User: A methionine sits midway along a helical stretch of my target, a carrier domain-containing protein from an unclassified Azospirillum. How does this antibody Fv meet it?

Target: MIVTQLVATVLKVEPSSVTSETSMKTTPEWDSLRHMELILAIEDRFGLILDGDEIACMTTVGSIHDVLRLKGVMQ

Starting Fv: VH: EVQLVQSGAEVKKPGESLRISCKGSGYTFTNFDISWVRQMPGKGLEWMGRIDPEDSDTNYSPSFQGHVTLSADKSISTAYLQWSSLKASDTAIYYCARSIKGFGAIFDSWGQGTLVTVSS VL: DIQMTQSPSSLSASVGDRVTITCRASQSIKRFLNWYQQKPGKAPKLLIYAANRLQSGVPSRFSGRLSGTDFTLTISSLQPEDFATYYCQQFISIPYTFGQGTKVEIK

A model of the two together, with the target as the first chain:
Amino acid sequence: MIVTQLVATVLKVEPSSVTSETSMKTTPEWDSLRHMELILAIEDRFGLILDGDEIACMTTVGSIHDVLRLKGVMQ
Amino acid sequence: EVQLVQSGAEVKKPGESLRISCKGSGYTFTNFDISWVRQMPGKGLEWMGRIDPEDSDTNYSPSFQGHVTLSADKSISTAYLQWSSLKASDTAIYYCARSIKGFGAIFDSWGQGTLVTVSS
Amino acid sequence: DIQMTQSPSSLSASVGDRVTITCRASQSIKRFLNWYQQKPGKAPKLLIYAANRLQSGVPSRFSGRLSGTDFTLTISSLQPEDFATYYCQQFISIPYTFGQGTKVEIK
């Protein structure tokens, strides 16, 4: 839910259009600059510092959730 | 530990070809772009271009388009900067630097630099 | 191309001084600006990314701010090891461009 809200806010899309399959590859609004903004918003929201390999994996809403779960900040 | 290790210094004459290398270690090489940055003697930094080692997708600065070629061999985690015909004005230090693929050009690790001297 | 103009070109300061370096973009670059430190004979080192994010391992005396197209790097209490040239770099669009550099000398 929080990830969905962050994605919708940063990409300026409707929250209802955001699913676990929403991805950089399929979402034109999710370009590299918006991706940087999204990752920074996630770091701020969860108090994290993500490394480059972690960030490289975070290209779908589902994979963002998976990384956050592995970092222990989401169930 | 993340490292980018570049090939050694080169002394060349105008018109000669040259390829210098940048080998990455301590990270997943194909998750990052490699950029090349020129520093002419006593001058600032100039971005030359980038390559995605996964598929060799490239972008060049207009100032270097057609003069240099970027390539990569992901099987040995190595990127290359190549000139087919060097000019005296190519005398500079050349750095490689990485950035997270698809995340903007934030150069979080740099090679040690390769001095290229081109003189007659 | 987006021009990045740094000021001053050089400065001398004493250990413990507060130092501010300014970088101005020729057009909006939002927060897409980095700061690098380069010591003589060494590669550049990332200090701050995305205008105000401190890179891991960088001392907290370094900070970044932005206002419109003006970006500042501040060293709150200058140390002897901060002798270096500092560069800003925009990354909103290709070609990525650096400022001309600011040389900081310690008295």

Advisor: That is M36, and both chains close around it. H:F103 lies against H35, M36, I39 and I55, while L:F32 and L:F91 cover L33 and M36. H: and L: mark the heavy and light chains, each numbered sequentially; unprefixed residues are the target's. Every structure and outcome here is computed, not measured.

User: What does H:F32→I with H:G104→K do?

Advisor: The pair is predicted to be strongly deleterious. H:F32 in CDR-H1 rests on G52, and H:G104 in CDR-H3 grazes S32, but the variant has no reliable pose. Either losing the ring or adding a long lysine could be responsible.

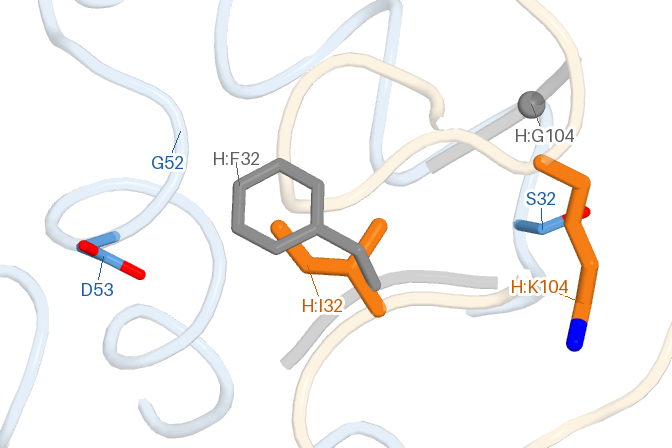
H:F32→I and H:G104→K laid onto the earlier pose, with old side chains gray, new ones orange and target S32, G52 and D53 blue. Dashes in these pictures mark polar contacts in a single prediction; the text follows the consensus of the predictions, so the two can differ.

User: And H:Y27→S with H:F103→Y?

Advisor: Together they are predicted to weaken binding. The serine skims D53 as H:Y27 did, and the new tyrosine keeps the phenylalanine's partners, so the contacts leave the loss unexplained.

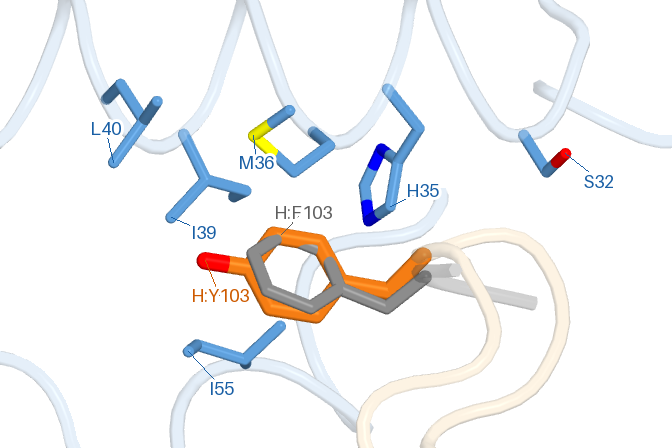
H:F103→Y beside H35, M36, I39 and I55.

User: What about H:G104→S alone?

Advisor: It is predicted to be deleterious. The serine reaches M36, and H:R98 gains a salt bridge to D53, but H:N31 loses its hydrogen bond to D53 and its contact with A56, while L:A50 leaves M36. Even a small side chain here seems to shift the interface.

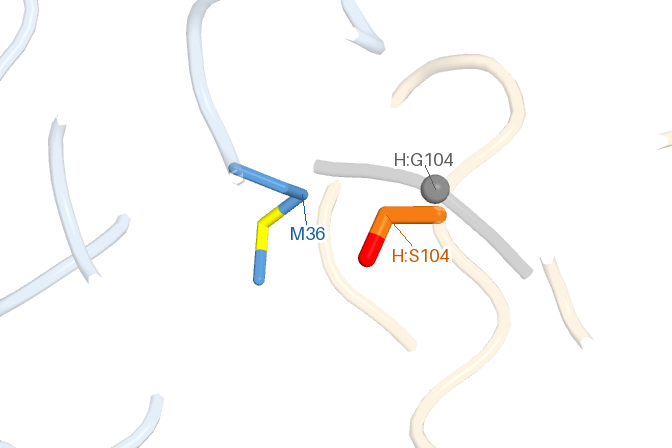
H:G104→S next to M36.

User: How does L:R31→G in CDR-L1 fare?

Advisor: It is predicted to weaken binding sharply. The arginine only brushes L40, yet without it no dependable pose emerges. So light a contact hardly explains that; glycine may loosen the loop carrying L:F32.

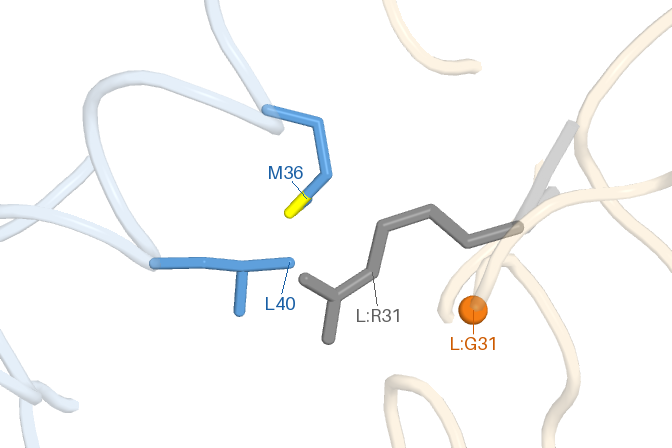
L:R31→G near M36 and L40.

User: And H:G104→Q?

Advisor: This mutation is predicted to be deleterious. Like serine, glutamine settles against M36, and the same trade follows: H:R98 pairs with D53, H:N31 lets go of D53 and A56, and L:A50 loses M36. The shared pattern suggests that glycine's small size or backbone freedom matters.

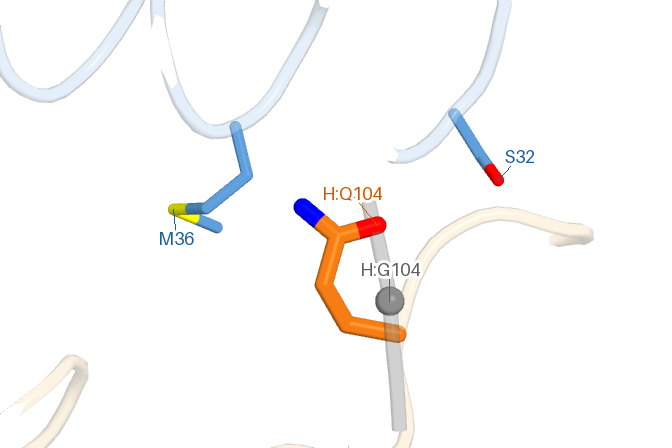
H:G104→Q with S32 and M36.

User: What happens with H:G102→N?

Advisor: It is predicted to strengthen binding, and becomes the best design so far. This CDR-H3 glycine only skirts M24, S32 and H35, whereas asparagine lies against M24. Filling that space apparently outweighs H:F103 slipping off H35.

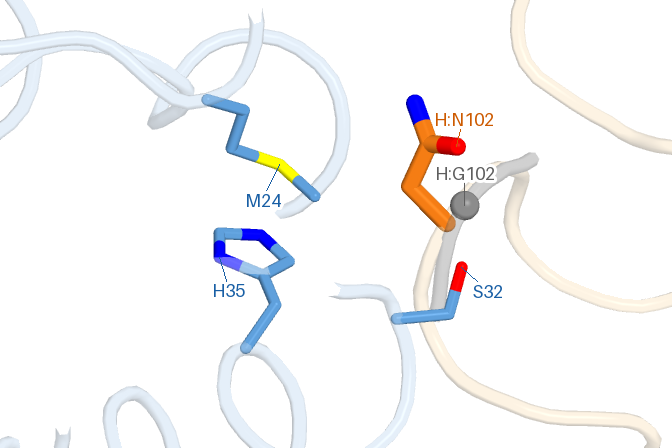
H:G102→N among M24, S32 and H35.

User: On that design, what about H:N31→R with H:G104→N?

Advisor: The prediction is strongly deleterious. Arginine keeps A56 but drops the hydrogen bond to D53, which H:R98 pairs with instead. The new asparagine merely grazes S32 and L33, while L:A50 loses M36 and L:F91 loses L33. Either mutation could contribute.

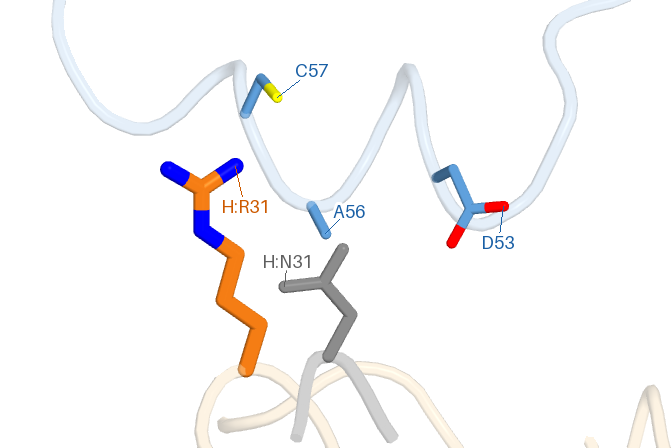
H:N31→R near D53, A56 and C57.

User: And H:F103→Y with L:K30→E?

Advisor: This variant is predicted to be beneficial, so both mutations enter the best design so far. Tyrosine retains M36, I39 and I55. In CDR-L1, the lysine has no stable partner, but glutamate forms a salt bridge with R34, despite the like charge of E37 nearby. That pairing is a plausible cause, though neither mutation is isolated.

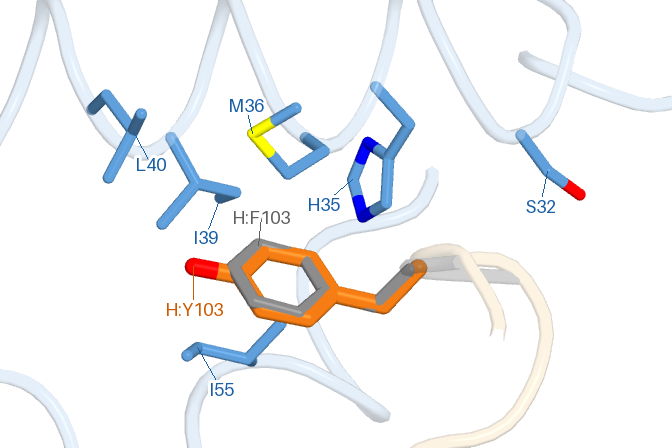
H:F103→Y facing M36, I39 and I55.

User: What does H:Y103→F with L:R53→Y do?

Advisor: Binding is predicted to weaken. Phenylalanine keeps the same nonpolar partners. In CDR-L2, tyrosine still covers L40 but cannot replace the arginine's salt bridge to D44. That is the visible loss, although the missing hydroxyl at H:103 may also count.

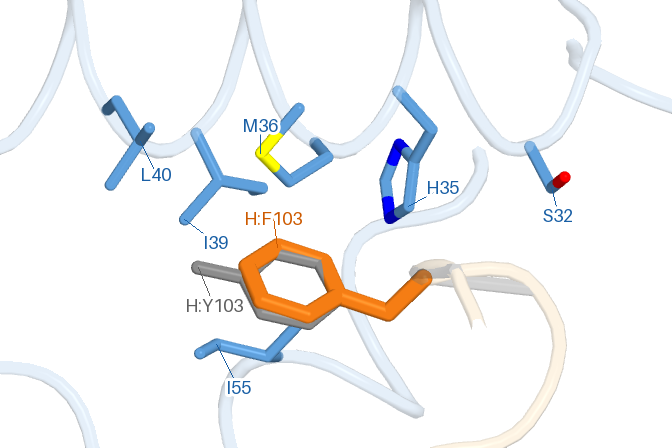
H:Y103→F against M36, I39 and I55.

User: How about H:T28→N with H:I106→T?

Advisor: The pair is predicted to strengthen binding and is carried forward. Before and after, H:28 in CDR-H1 just brushes D53, and H:106 in CDR-H3 just brushes M36. Elsewhere, H:Y103 gains H35 and the H:G104 backbone hydrogen-bonds to S32, while L:A50 loses its hold on M36. The benefit may come indirectly, from how CDR-H3 settles.

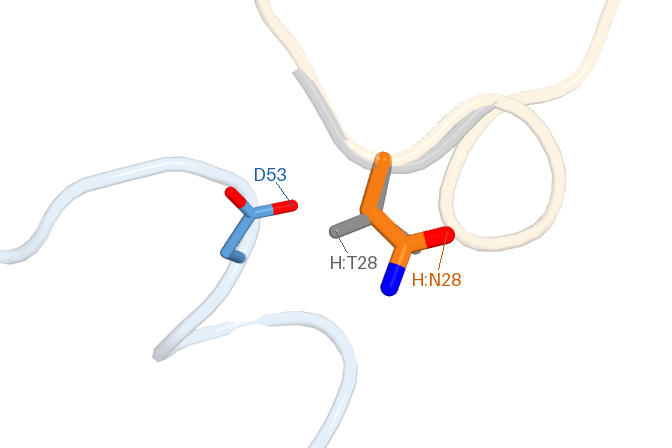
H:T28→N near D53.

User: And L:F91→Y in CDR-L3?

Advisor: It is predicted to be neutral, so phenylalanine stays. Both rings lie on L33 and M36, and the hydroxyl finds no evident partner.

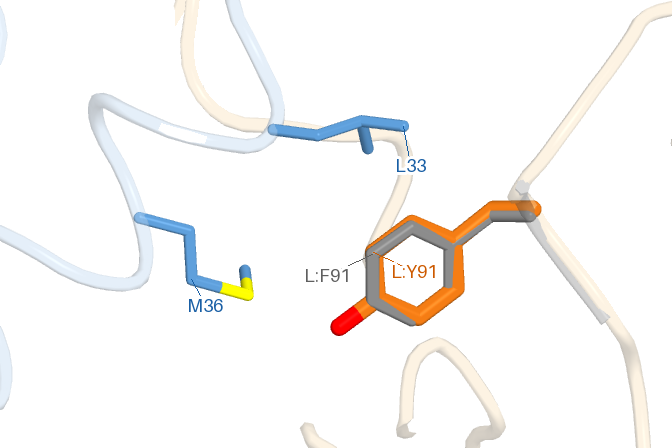
L:F91→Y beside L33 and M36.

User: What about H:Y103→E with L:Y49→D?

Advisor: They are predicted to weaken binding greatly. Glutamate keeps H35 and M36 but gives up I39 and I55. Framework position L:49 goes from skimming L40 and E43 to skimming M36. The H:G104 bond to S32 and the L:R53 bridge to D44 both disappear. Two new acids probably suit this nonpolar, acid-edged surface poorly.

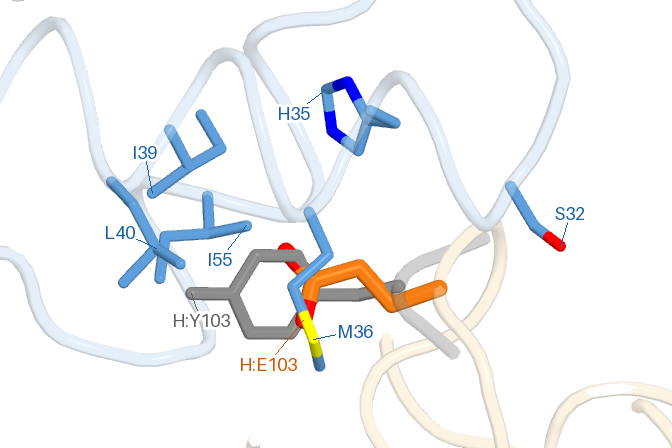
H:Y103→E with H35, M36, I39 and I55.

User: And a positive charge there, H:Y103→R?

Advisor: That is predicted to be strongly deleterious. All the ring's packing on H35, M36, I39 and I55 vanishes, leaving a backbone hydrogen bond to S32. A charged, flexible side chain appears unable to stand in for the ring.

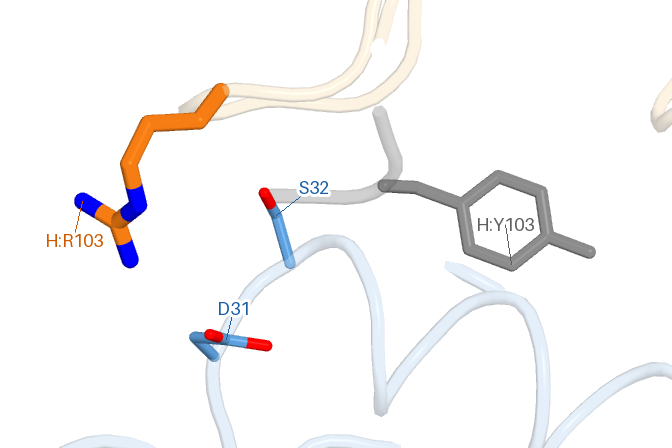
H:Y103→R near D31 and S32, with the old binder laid onto the new pose.

User: How does H:F32→L with L:F91→H do?

Advisor: Predicted binding is far weaker. Leucine only grazes G52 and D53, where the ring lay against G52, and the smaller, more polar histidine keeps M36 but loses L33. H:G104 also loses its bond to S32, and L:F32 leaves E37. Packing thins on both chains, so neither mutation can be singled out.

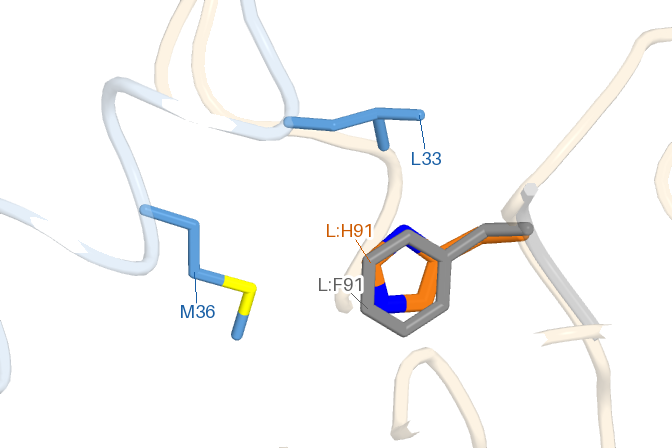
L:F91→H near L33 and M36.

User: And H:Y103→F with H:D108→A?

Advisor: The combination is predicted to be deleterious. Phenylalanine keeps the tyrosine's partners and adds a backbone hydrogen bond to S32, while H:108 in CDR-H3 has no lasting target contact either way. The contacts offer no explanation; the aspartate may help shape the loop, or the hydroxyl may matter.

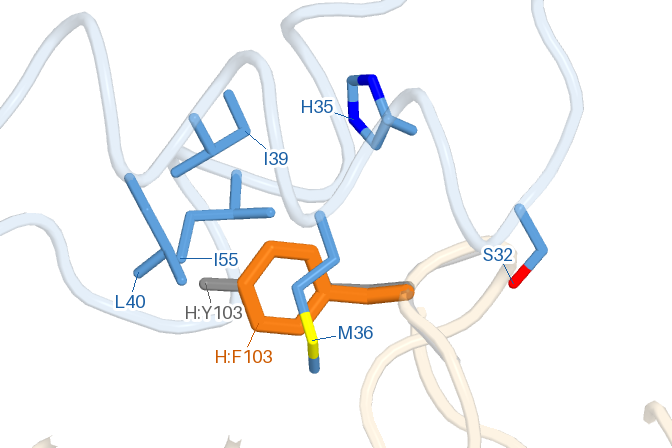
H:Y103→F alongside S32, H35, M36, I39 and I55.

User: What about H:Y103→R with L:A50→K?

Advisor: This variant is predicted to weaken binding severely. No trustworthy pose remains. Arginine is already costly alone, and lysine might add crowding in CDR-L2, where alanine lightly touches M36 and L40.

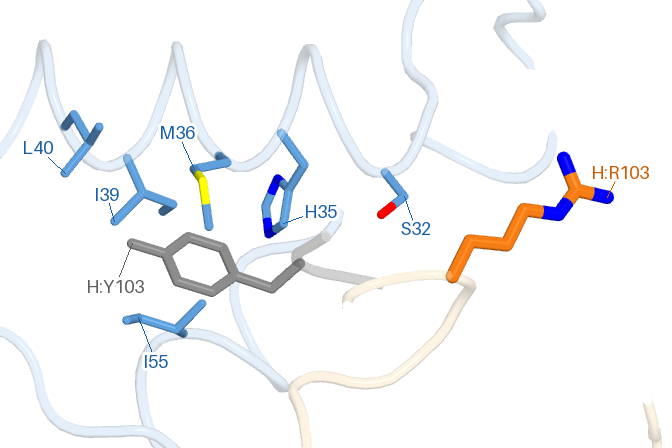
H:Y103→R laid onto the earlier pose, near H35, M36, I39 and I55.

User: And H:Y103→L?

Advisor: It is predicted to be deleterious, though less so than arginine. Leucine holds H35, M36 and I55 but misses I39, while H:G104 loses its bond to S32 and L:F91 loses L33. Nonpolar character seems to help, but leucine probably lacks the ring's reach.

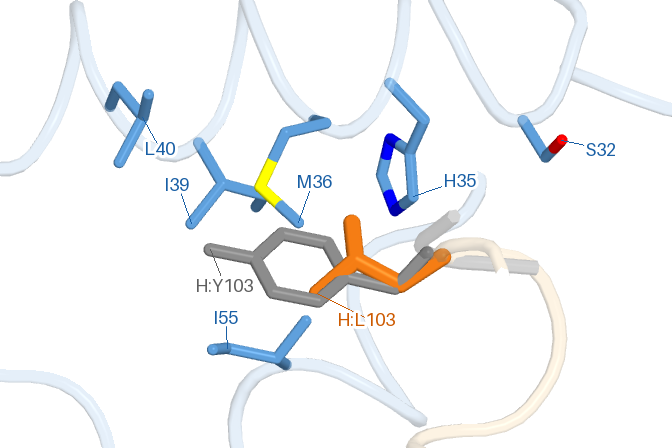
H:Y103→L among H35, M36, I39 and I55.

User: Which design comes out best overall?

Advisor: The one carrying H:T28→N, H:G102→N, H:F103→Y, H:I106→T and L:K30→E. It is predicted to bind far better than the start, with a confidently modelled interface.

Its sequence: VH: EVQLVQSGAEVKKPGESLRISCKGSGYNFTNFDISWVRQMPGKGLEWMGRIDPEDSDTNYSPSFQGHVTLSADKSISTAYLQWSSLKASDTAIYYCARSIKNYGATFDSWGQGTLVTVSS VL: DIQMTQSPSSLSASVGDRVTITCRASQSIERFLNWYQQKPGKAPKLLIYAANRLQSGVPSRFSGRLSGTDFTLTISSLQPEDFATYYCQQFISIPYTFGQGTKVEIK

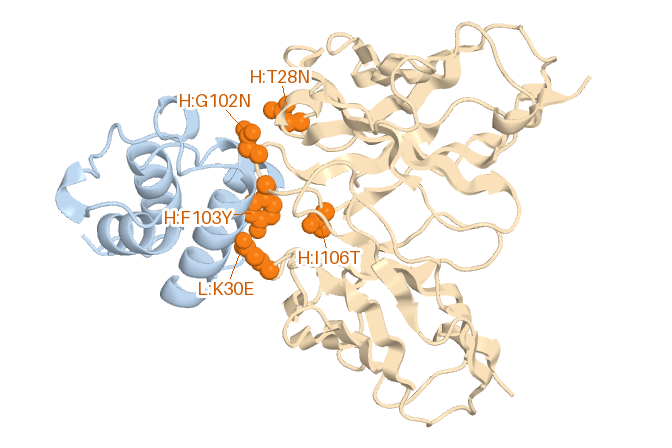
The final complex, with the target pale blue, the binder pale orange and side chains that differ from the start as orange spheres.

User: So what does this target want from a binder?

Advisor: The predictions favor aromatic rings around M36. H:103 needs one spanning H35, M36, I39 and I55; the best design has tyrosine, although it is never compared with phenylalanine in isolation. L:F32 and either phenylalanine or tyrosine at L:91 cover L33 and M36, while H:F32 and H:I100 cover the patch at G52, I55 and A56.

Around that core, they favor asparagine at H:102 against M24, glycine at H:104 with its backbone bonded to S32, and H:N31 bonded to D53. Complementary charges line the rim, with L:E30 facing R34 and L:R53 facing E43 and D44.

They disfavor a charge or leucine at H:103, added side chains at H:104 and glycine at L:31. Variants replacing H:F32 or L:R53 also fare worse, though always alongside another mutation.